# Substitutions in a nanobody directed at a DUF59 protein

The target is a DUF59 domain-containing protein from Nitrososphaerota.

Target sequence: MDKEKVLDQIWENLSYVIDPEVGVSILDLNLVQKLELSDDGTVNIEVRMTTPACPAMLAYQLANDVVEALKKVPEVKKINFKLLDHYMADQINEAIKESLEEKPA

Starting nanobody, numbered sequentially along the chain: QVQLVESGGGLVQAGGSLRLSCAASGAIRRIKRMTWFRQAPGKEREFVAAVDASGSRTTYLPSVKGRFTISRDNAKNTVYLQMSSLKPEDTAVYYCGGYGIEDSSKIVASYYWGQGTQVTVSS

Predicted starting complex, target first:
Amino acid sequence: MDKEKVLDQIWENLSYVIDPEVGVSILDLNLVQKLELSDDGTVNIEVRMTTPACPAMLAYQLANDVVEALKKVPEVKKINFKLLDHYMADQINEAIKESLEEKPA
Amino acid sequence: QVQLVESGGGLVQAGGSLRLSCAASGAIRRIKRMTWFRQAPGKEREFVAAVDASGSRTTYLPSVKGRFTISRDNAKNTVYLQMSSLKPEDTAVYYCGGYGIEDSSKIVASYYWGQGTQVTVSS
Repeated sequence: MDKEKVLDQIWENLSYVIDPEVGVSILDLNLVQKLELSDDGTVNIEVRMTTPACPAMLAYQLANDVVEALKKVPEVKKINFKLLDHYMADQINEAIKESLEEKPA
Repeated sequence: QVQLVESGGGLVQAGGSLRLSCAASGAIRRIKRMTWFRQAPGKEREFVAAVDASGSRTTYLPSVKGRFTISRDNAKNTVYLQMSSLKPEDTAVYYCGGYGIEDSSKIVASYYWGQGTQVTVSS
């Protein structure tokens, strides 16, 4: 695959993911802390929350929006998602992992 | 170590203009998406403007739209904030933050921050 072209598509899709508390793209708020794309189509992504104590349902919805944006890119075959800096991060990360096992990219 | 470096801040009278620059240093091969924030004393950090990798898609804080212009020069790996019609309320430390791709065989994009540059607008 052309990894730089695929990365550009990933960034475009992520630019439409909106922080529901602020109403601005998560890219404009610097919430994506790491994005790694491997030759096999594996994406490792780390996302932080603007506020660590925000409601867990909003944090979960944001995590789902990120994962769904990545799934729209055909070359993405596997997603490893990690939410950082949230009081419910472990529970949200487990729920996302289980969701990806049921409906993979 | 890889950093973004702001410059161009200073003291200016109301109605004046300044141009801020944000340049990648170290191993950053390319800045993908870049955002300017500002923080006045006693206030929270505030989004100001953002530009995508192509330079064609921009977003502005409503209070600066029409007065500030974000742009980029990809050959210099540098992003600019042209500020005009400055007001005392624009006084703040201006920070750039952005996603950089490092020089490596593996595509890894990381987020980097600058140290800030002071803008002071006198009435």

Every structure and binding outcome described here comes from computational prediction, not from measurement.

## 1. Asp103Tyr

The first substitution is Asp103Tyr in CDR3, and the result is a tighter predicted binder than the starting design. The aspartate has no stable partner, whereas the tyrosine grazes target Glu4 and Leu7. Binder Ile101 also gains packing on target Trp11, and binder Tyr99 replaces Trp113 against target Asn30, so the benefit may be partly indirect. This variant becomes the template, the best design so far, on which further substitutions are made.

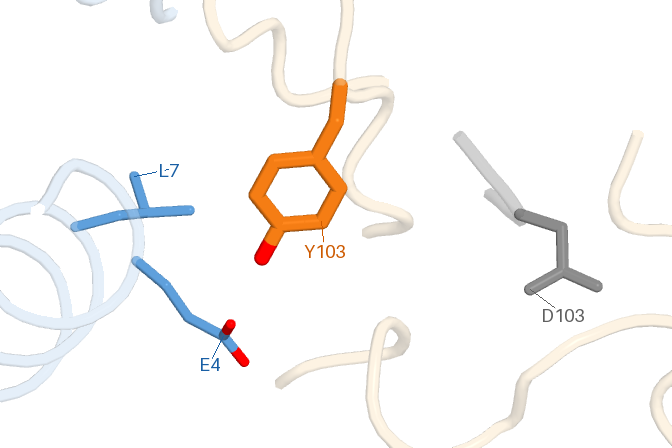
Asp103Tyr near target Glu4 and Leu7, with the old binder laid onto the new pose, the old side chain gray, the new one orange and target residues blue. Only one of the repeated predictions is pictured each time, with dashes for its possible hydrogen bonds; some don't hold up in repeat predictions, and the text doesn't count them.

## 2. Tyr99Arg/Ser105Gln/Ile107Met

For Tyr99Arg/Ser105Gln/Ile107Met, the predicted outcome is a large loss of affinity, and the template stays. The variant cannot be placed reliably on the target. In the template, Tyr99 lies against target Trp11, Leu27, Asn30 and Val32, Ile107 meets target Lys3, Leu7 and Leu37, and Ser105 is marginal. Putting a charge in the tyrosine's largely hydrophobic site is a plausible cause, though not one isolated here.

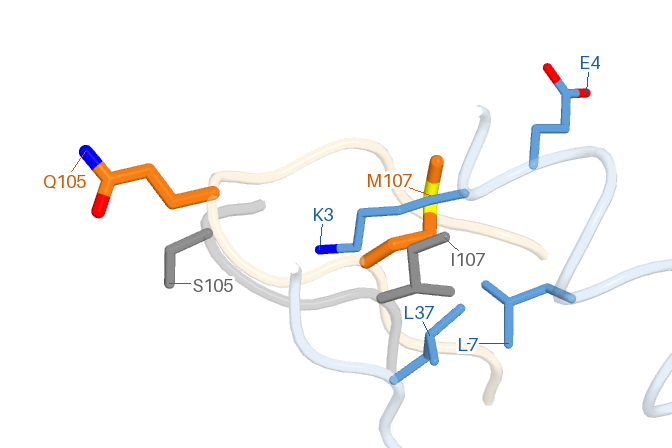
Ile107Met and Ser105Gln with target Lys3, Glu4, Leu7 and Leu37.

## 3. Val108Leu

Val108Leu gives a worse binder in the model and is dropped. The valine only brushes target Leu35 and Glu36. Leucine rests more fully on that glutamate, but binder Tyr99 loses its hydrogen bond to target Asn30. This stretch of CDR3 pairs with a target strand, which may favor the beta-branched valine.

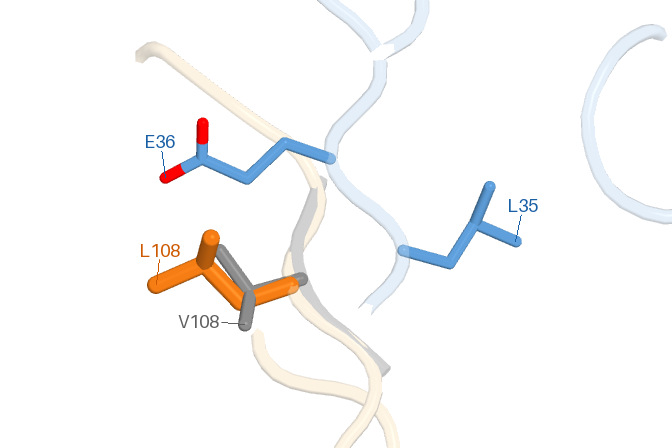
Val108Leu beside target Leu35 and Glu36.

## 4. Lys32Leu/Tyr111Asn

As a result of Lys32Leu/Tyr111Asn, predicted affinity increases, and both enter the template. In CDR1, Leu32 gives up a salt bridge to target Asp8 but stays against target Trp11. Where Tyr111 simply leaned on target Asn30, Asn111 hydrogen-bonds to target Asn30 and Gln33 and pairs with the latter's backbone. Binder Thr59 also gains a hydrogen bond to target Asp28, while binder Arg57 lets go of target Ser15 and Tyr16. The new polar network is an attractive explanation, but either substitution could be responsible.

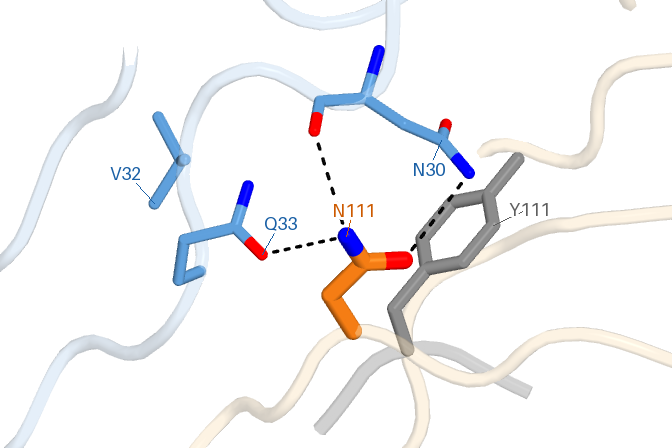
Tyr111Asn with target Asn30, Val32 and Gln33.

## 5. Ile107Pro

Against the target, the Ile107Pro form is predicted to perform far worse than the template and is discarded. Proline keeps the backbone hydrogen bond with target Leu37 and the contact with Lys3, but no longer reaches Glu4 or Leu7 on the target helix. Its ring probably covers too little of that helix and may also strain the loop.

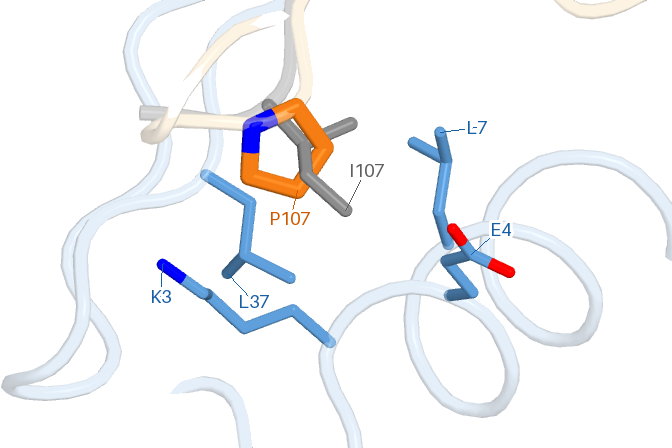
Ile107Pro with target Lys3, Glu4, Leu7 and Leu37.

## 6. Gly98Tyr/Ser110Glu/Asn111Asp

This step tests Gly98Tyr/Ser110Glu/Asn111Asp, and the result is a much looser predicted binder, so none is kept. Tyr98, like the glycine, hardly engages target Asn30. Glu110 forms a salt bridge with target Lys34, and Asp111 with target Arg48, but the asparagine's network with target Asn30 and Gln33 disappears. The new ion pairs may be poor compensation for those hydrogen bonds.

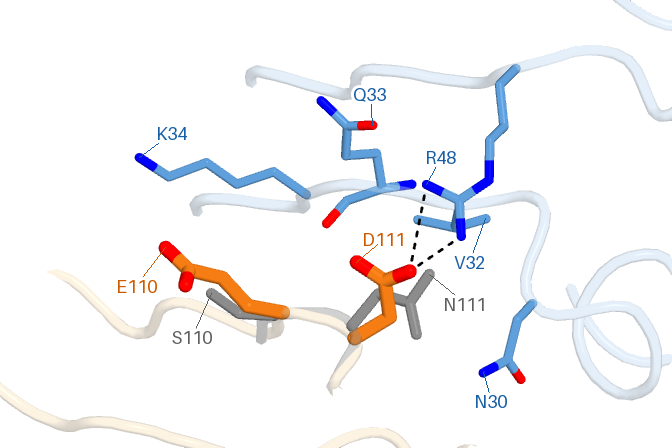
Asn111Asp and Ser110Glu with target Asn30, Val32, Gln33, Lys34 and Arg48.

## 7. Gly98Asp

For Gly98Asp, the prediction is a loss of affinity, and glycine stays. Either residue only skims target Asn30, and binder Arg57 even regains its hydrogen bond to target Ser15. The contacts do not explain the loss.

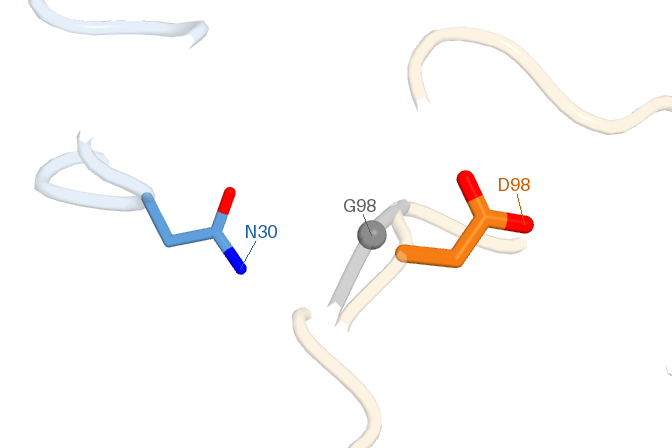
Gly98Asp near target Asn30.

## 8. Val108Asp

Val108Asp makes a worse predicted binder and is set aside. In the current template, valine lies against target Lys34 and Glu36. Aspartate forms a salt bridge with target Lys3, contacts target Leu7 and Glu36, and hydrogen-bonds to the target backbone at Leu35 and Leu37. The added contacts bring no net benefit, perhaps because aspartate, like leucine, suits a strand less well than valine.

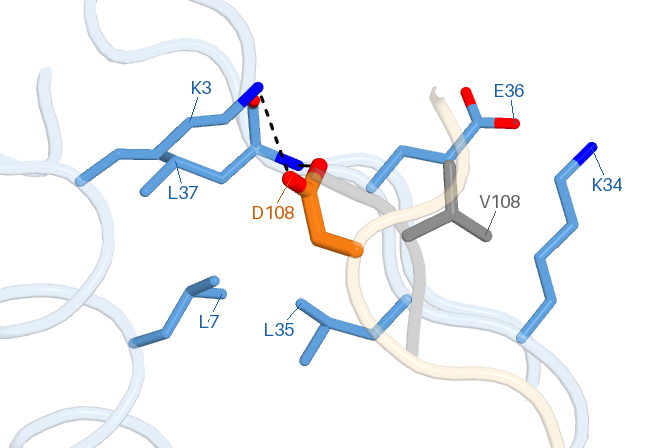
Val108Asp with target Lys3, Leu7 and Lys34 through Leu37.

## 9. Arg33Lys/Ala109Glu

With Arg33Lys/Ala109Glu, computed affinity falls sharply, leaving the template unchanged. Lys33 preserves the salt bridge to target Asp28 and the packing on target Leu27, though not the packing on the aspartate. Glu109 loses both the alanine's contact with target Trp11 and its backbone pairing with target Leu35. A carboxylate at this hydrophobic spot seems the likelier cause, although the two are not separated.

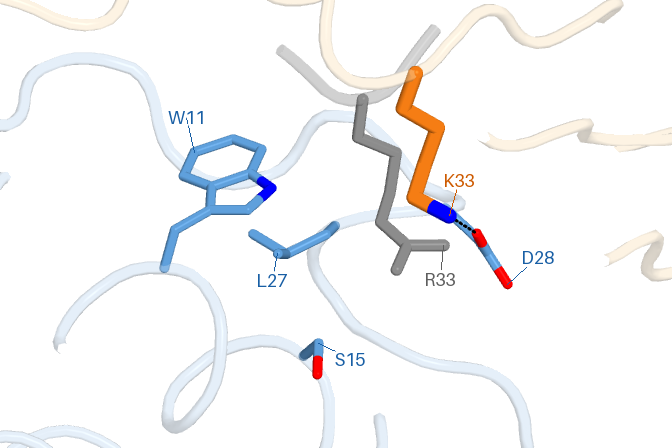
Arg33Lys with target Trp11, Ser15, Leu27 and Asp28.

## 10. Ala109Val

The Ala109Val form is predicted to bind better than the template and replaces it. Valine retains the backbone pairing with target Leu35 and the contact with target Trp11, and now reaches target Leu7 too. Binder Tyr99 adds a hydrogen bond to the backbone of target Leu27. The extra methyl groups probably fill hydrophobic space that alanine leaves open.

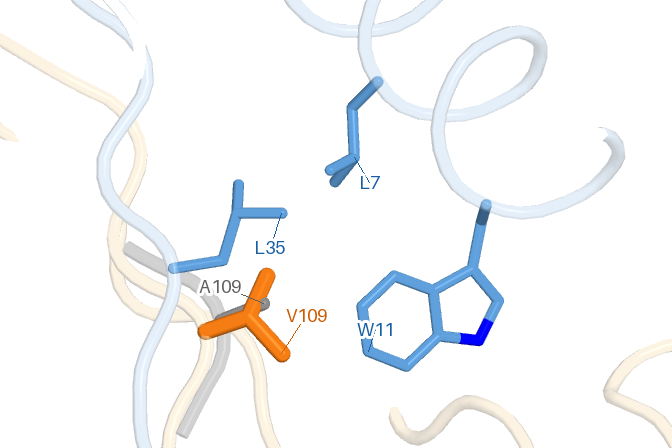
Ala109Val with target Leu7, Trp11 and Leu35.

## 11. Val109Trp/Ser110His

Next comes Val109Trp/Ser110His, which yields a far looser binder in the model and is not retained. Trp109 keeps the valine's contacts and adds packing on target Ile10 and Leu35, while His110 stays peripheral, like the serine. Binder Tyr99 loses its bond to the target Leu27 backbone. The indole may be too bulky for the site, though the histidine could contribute.

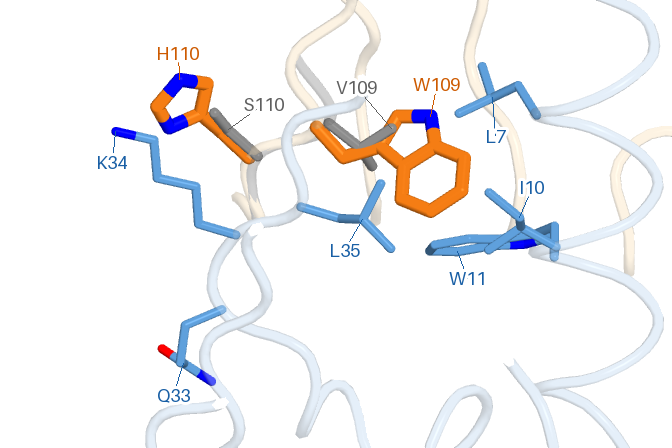
Val109Trp/Ser110His with target Leu7, Ile10, Trp11 and Gln33 through Leu35.

## 12. Ser105Gly/Ile107Leu/Asn111Phe

For Ser105Gly/Ile107Leu/Asn111Phe, the computed outcome is a large loss of affinity, and the template stands. Gly105 loses the backbone hydrogen bond to target Lys3, while Leu107 keeps the isoleucine's contacts and adds target Glu4. Phe111 still touches target Asn30, but the hydrogen bonds to it and to target Gln33 are gone. As in step 6, losing that network is a reasonable suspect.

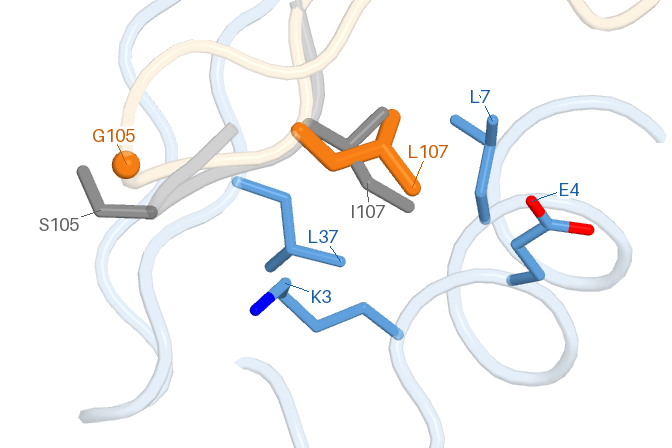
Ile107Leu and Ser105Gly with target Lys3, Glu4, Leu7 and Leu37.

## 13. Ser110Tyr

Ser110Tyr gives a worse predicted binder, so serine remains. The serine makes only glancing contact with target Gln33, whereas tyrosine lies against target Lys34. Nothing is lost elsewhere, and the contacts offer no clear reason for the decline.

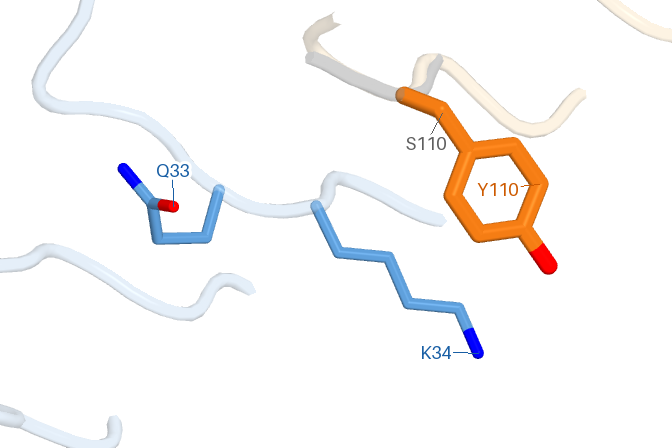
Ser110Tyr beside target Gln33 and Lys34.

## 14. Ile107Leu

With Ile107Leu alone, predicted affinity holds about level, and the template is unchanged. Leucine maintains the packing on target Lys3 and Leu7 and the backbone bond with target Leu37, and also meets target Glu4. Elsewhere, binder Arg29 gains a salt bridge to that glutamate, while binder Tyr99, Tyr103 and Ser105 lose hydrogen bonds. Leucine by itself therefore does not account for step 12.

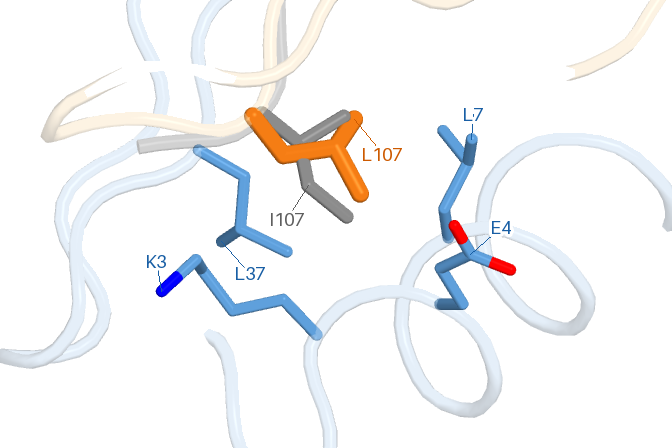
Ile107Leu with target Lys3, Glu4, Leu7 and Leu37.

## 15. Arg30Gly/Glu102Tyr/Ile107Leu

Against the target, the Arg30Gly/Glu102Tyr/Ile107Leu form is predicted to outperform the template, and all three are carried forward. Gly30 surrenders the salt bridges to target Glu4 and Asp8, binder position 102 has no lasting contact before or after, and Leu107 packs as in step 14. Binder Asn111 gains packing on target Val32 and loses a hydrogen bond to target Gln33, though their backbone pairing persists. Since leucine alone is neutral, the gain presumably involves the other substitutions, but the contacts do not show how.

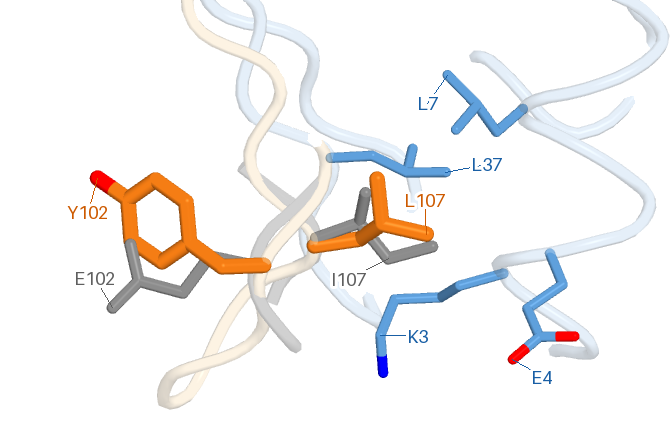
Ile107Leu and Glu102Tyr with target Lys3, Glu4, Leu7 and Leu37.

## 16. Gly97Tyr/Tyr99Met

Here the substitutions are Gly97Tyr/Tyr99Met, and the variant is expected to bind far more loosely, so it is dropped. No dependable model of its complex emerges. Methionine lacks the hydroxyl that lets Tyr99 bond to the target backbone at Leu27, Leu31 and Val32. A ring in place of Gly97, which just brushes target Asn30, could also crowd the interface.

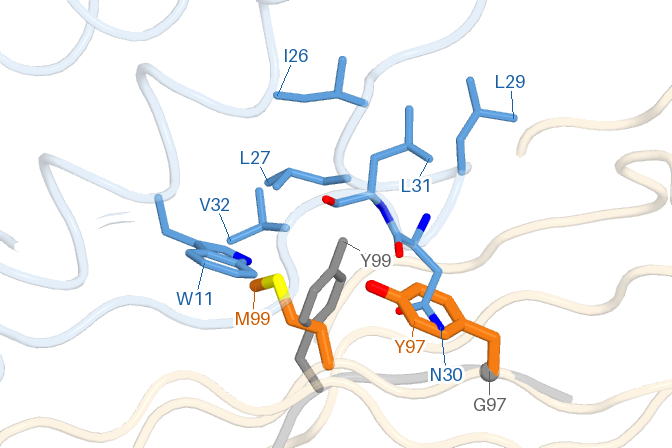
Gly97Tyr/Tyr99Met laid onto the earlier design's pose, with target Trp11, Ile26, Leu27 and Leu29 through Val32.

## 17. Tyr99Asn

For Tyr99Asn, the predicted outcome is a loss of affinity, and tyrosine is kept. Asparagine still touches target Trp11 and bonds to the target Val32 backbone. However, it loses the packing on target Leu27, Asn30 and Val32 and the bonds to the target backbone at Leu27 and Leu31. This step isolates position 99 and suggests that a small polar group cannot replace the ring's reach and surface.

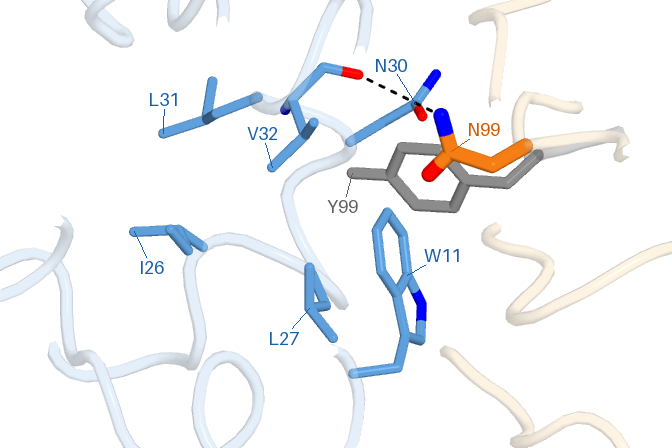
Tyr99Asn with target Trp11, Ile26, Leu27 and Asn30 through Val32.

## 18. Arg29His/Lys106Arg

Arg29His/Lys106Arg brings essentially no change in predicted binding and is not adopted. His29 loses the salt bridge to target Glu4, while Arg106 keeps the lysine's salt bridge to target Glu36 and its contact with target Ser38. Unless the two effects cancel, that CDR1 ion pair seems to contribute little.

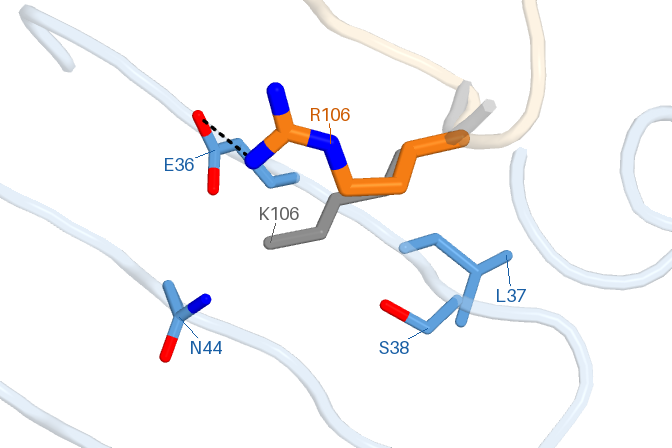
Lys106Arg with target Glu36, Leu37, Ser38 and Asn44.

## 19. Ala50Gly/Val109Ser/Tyr112Gln

As a result of Ala50Gly/Val109Ser/Tyr112Gln, predicted affinity drops steeply, and the template is retained. The model finds no convincing placement for the variant. In the template, Ala50 rests on target Asp28, Val109 sits against target Leu7 and Trp11, and the Tyr112 backbone bonds to target Asn30. Losing hydrophobic surface at 109 would fit step 10, but any of the three could matter.

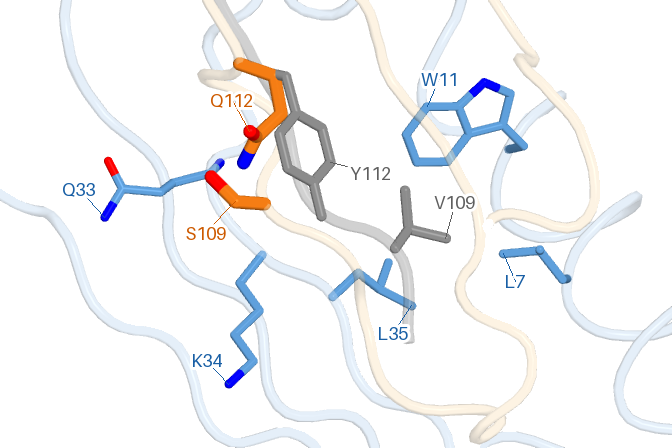
Val109Ser and Tyr112Gln laid onto the earlier design's pose, with target Leu7, Trp11 and Gln33 through Leu35.

## The resulting design

The best design is the template from step 15, Arg30Gly/Lys32Leu/Glu102Tyr/Asp103Tyr/Ile107Leu/Ala109Val/Tyr111Asn. It is predicted to bind far better than the starting nanobody, and its interface is modelled with confidence.

Final sequence: QVQLVESGGGLVQAGGSLRLSCAASGAIRGILRMTWFRQAPGKEREFVAAVDASGSRTTYLPSVKGRFTISRDNAKNTVYLQMSSLKPEDTAVYYCGGYGIYYSSKLVVSNYWGQGTQVTVSS

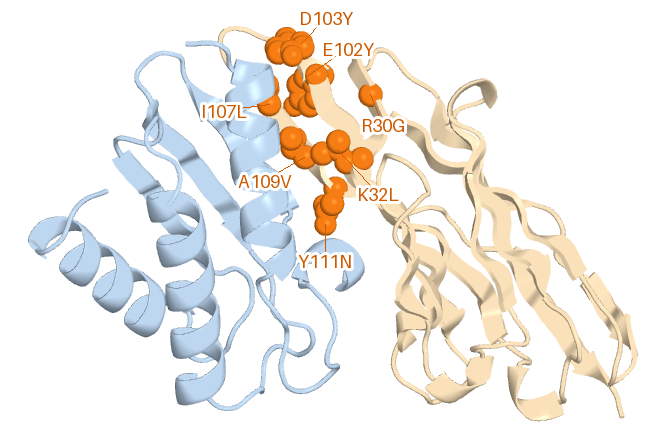
The whole final complex, with the target pale blue, the binder pale orange and side chains that differ from the start as orange spheres.

## What this target wants from a binder

The predictions favor a CDR3 that pairs its backbone with target Leu37, Leu35 and Gln33, through binder positions 107, 109 and 111, while covering the adjacent helix with medium-sized hydrophobic side chains. That means isoleucine or leucine at 107 against target Lys3 and Leu7, and valine at 109 against target Leu7 and Trp11. They also favor Asn111 for hydrogen bonding around target Asn30 and Gln33, and Tyr99, which combines packing on target Trp11 and Leu27 with bonds to the target backbone.

Around this core, binder Tyr103 is preferred to aspartate beside target Glu4, and either lysine or arginine at 106 pairs with target Glu36. Binder Arg33, Thr35, Phe47, Ala50 and Thr59 surround target Asp28, although none is tested alone.

The predictions argue against proline at binder position 107, leucine or aspartate in place of Val108, and the larger residues tried in place of Gly98 and Ser110. Charged, polar or very bulky residues at 109, and replacements for Asn111, also fare poorly, though only tested in combinations. Extra salt bridges or bulk do not reliably raise predicted affinity, which seems to depend more on side chains that fit while preserving the backbone pairing.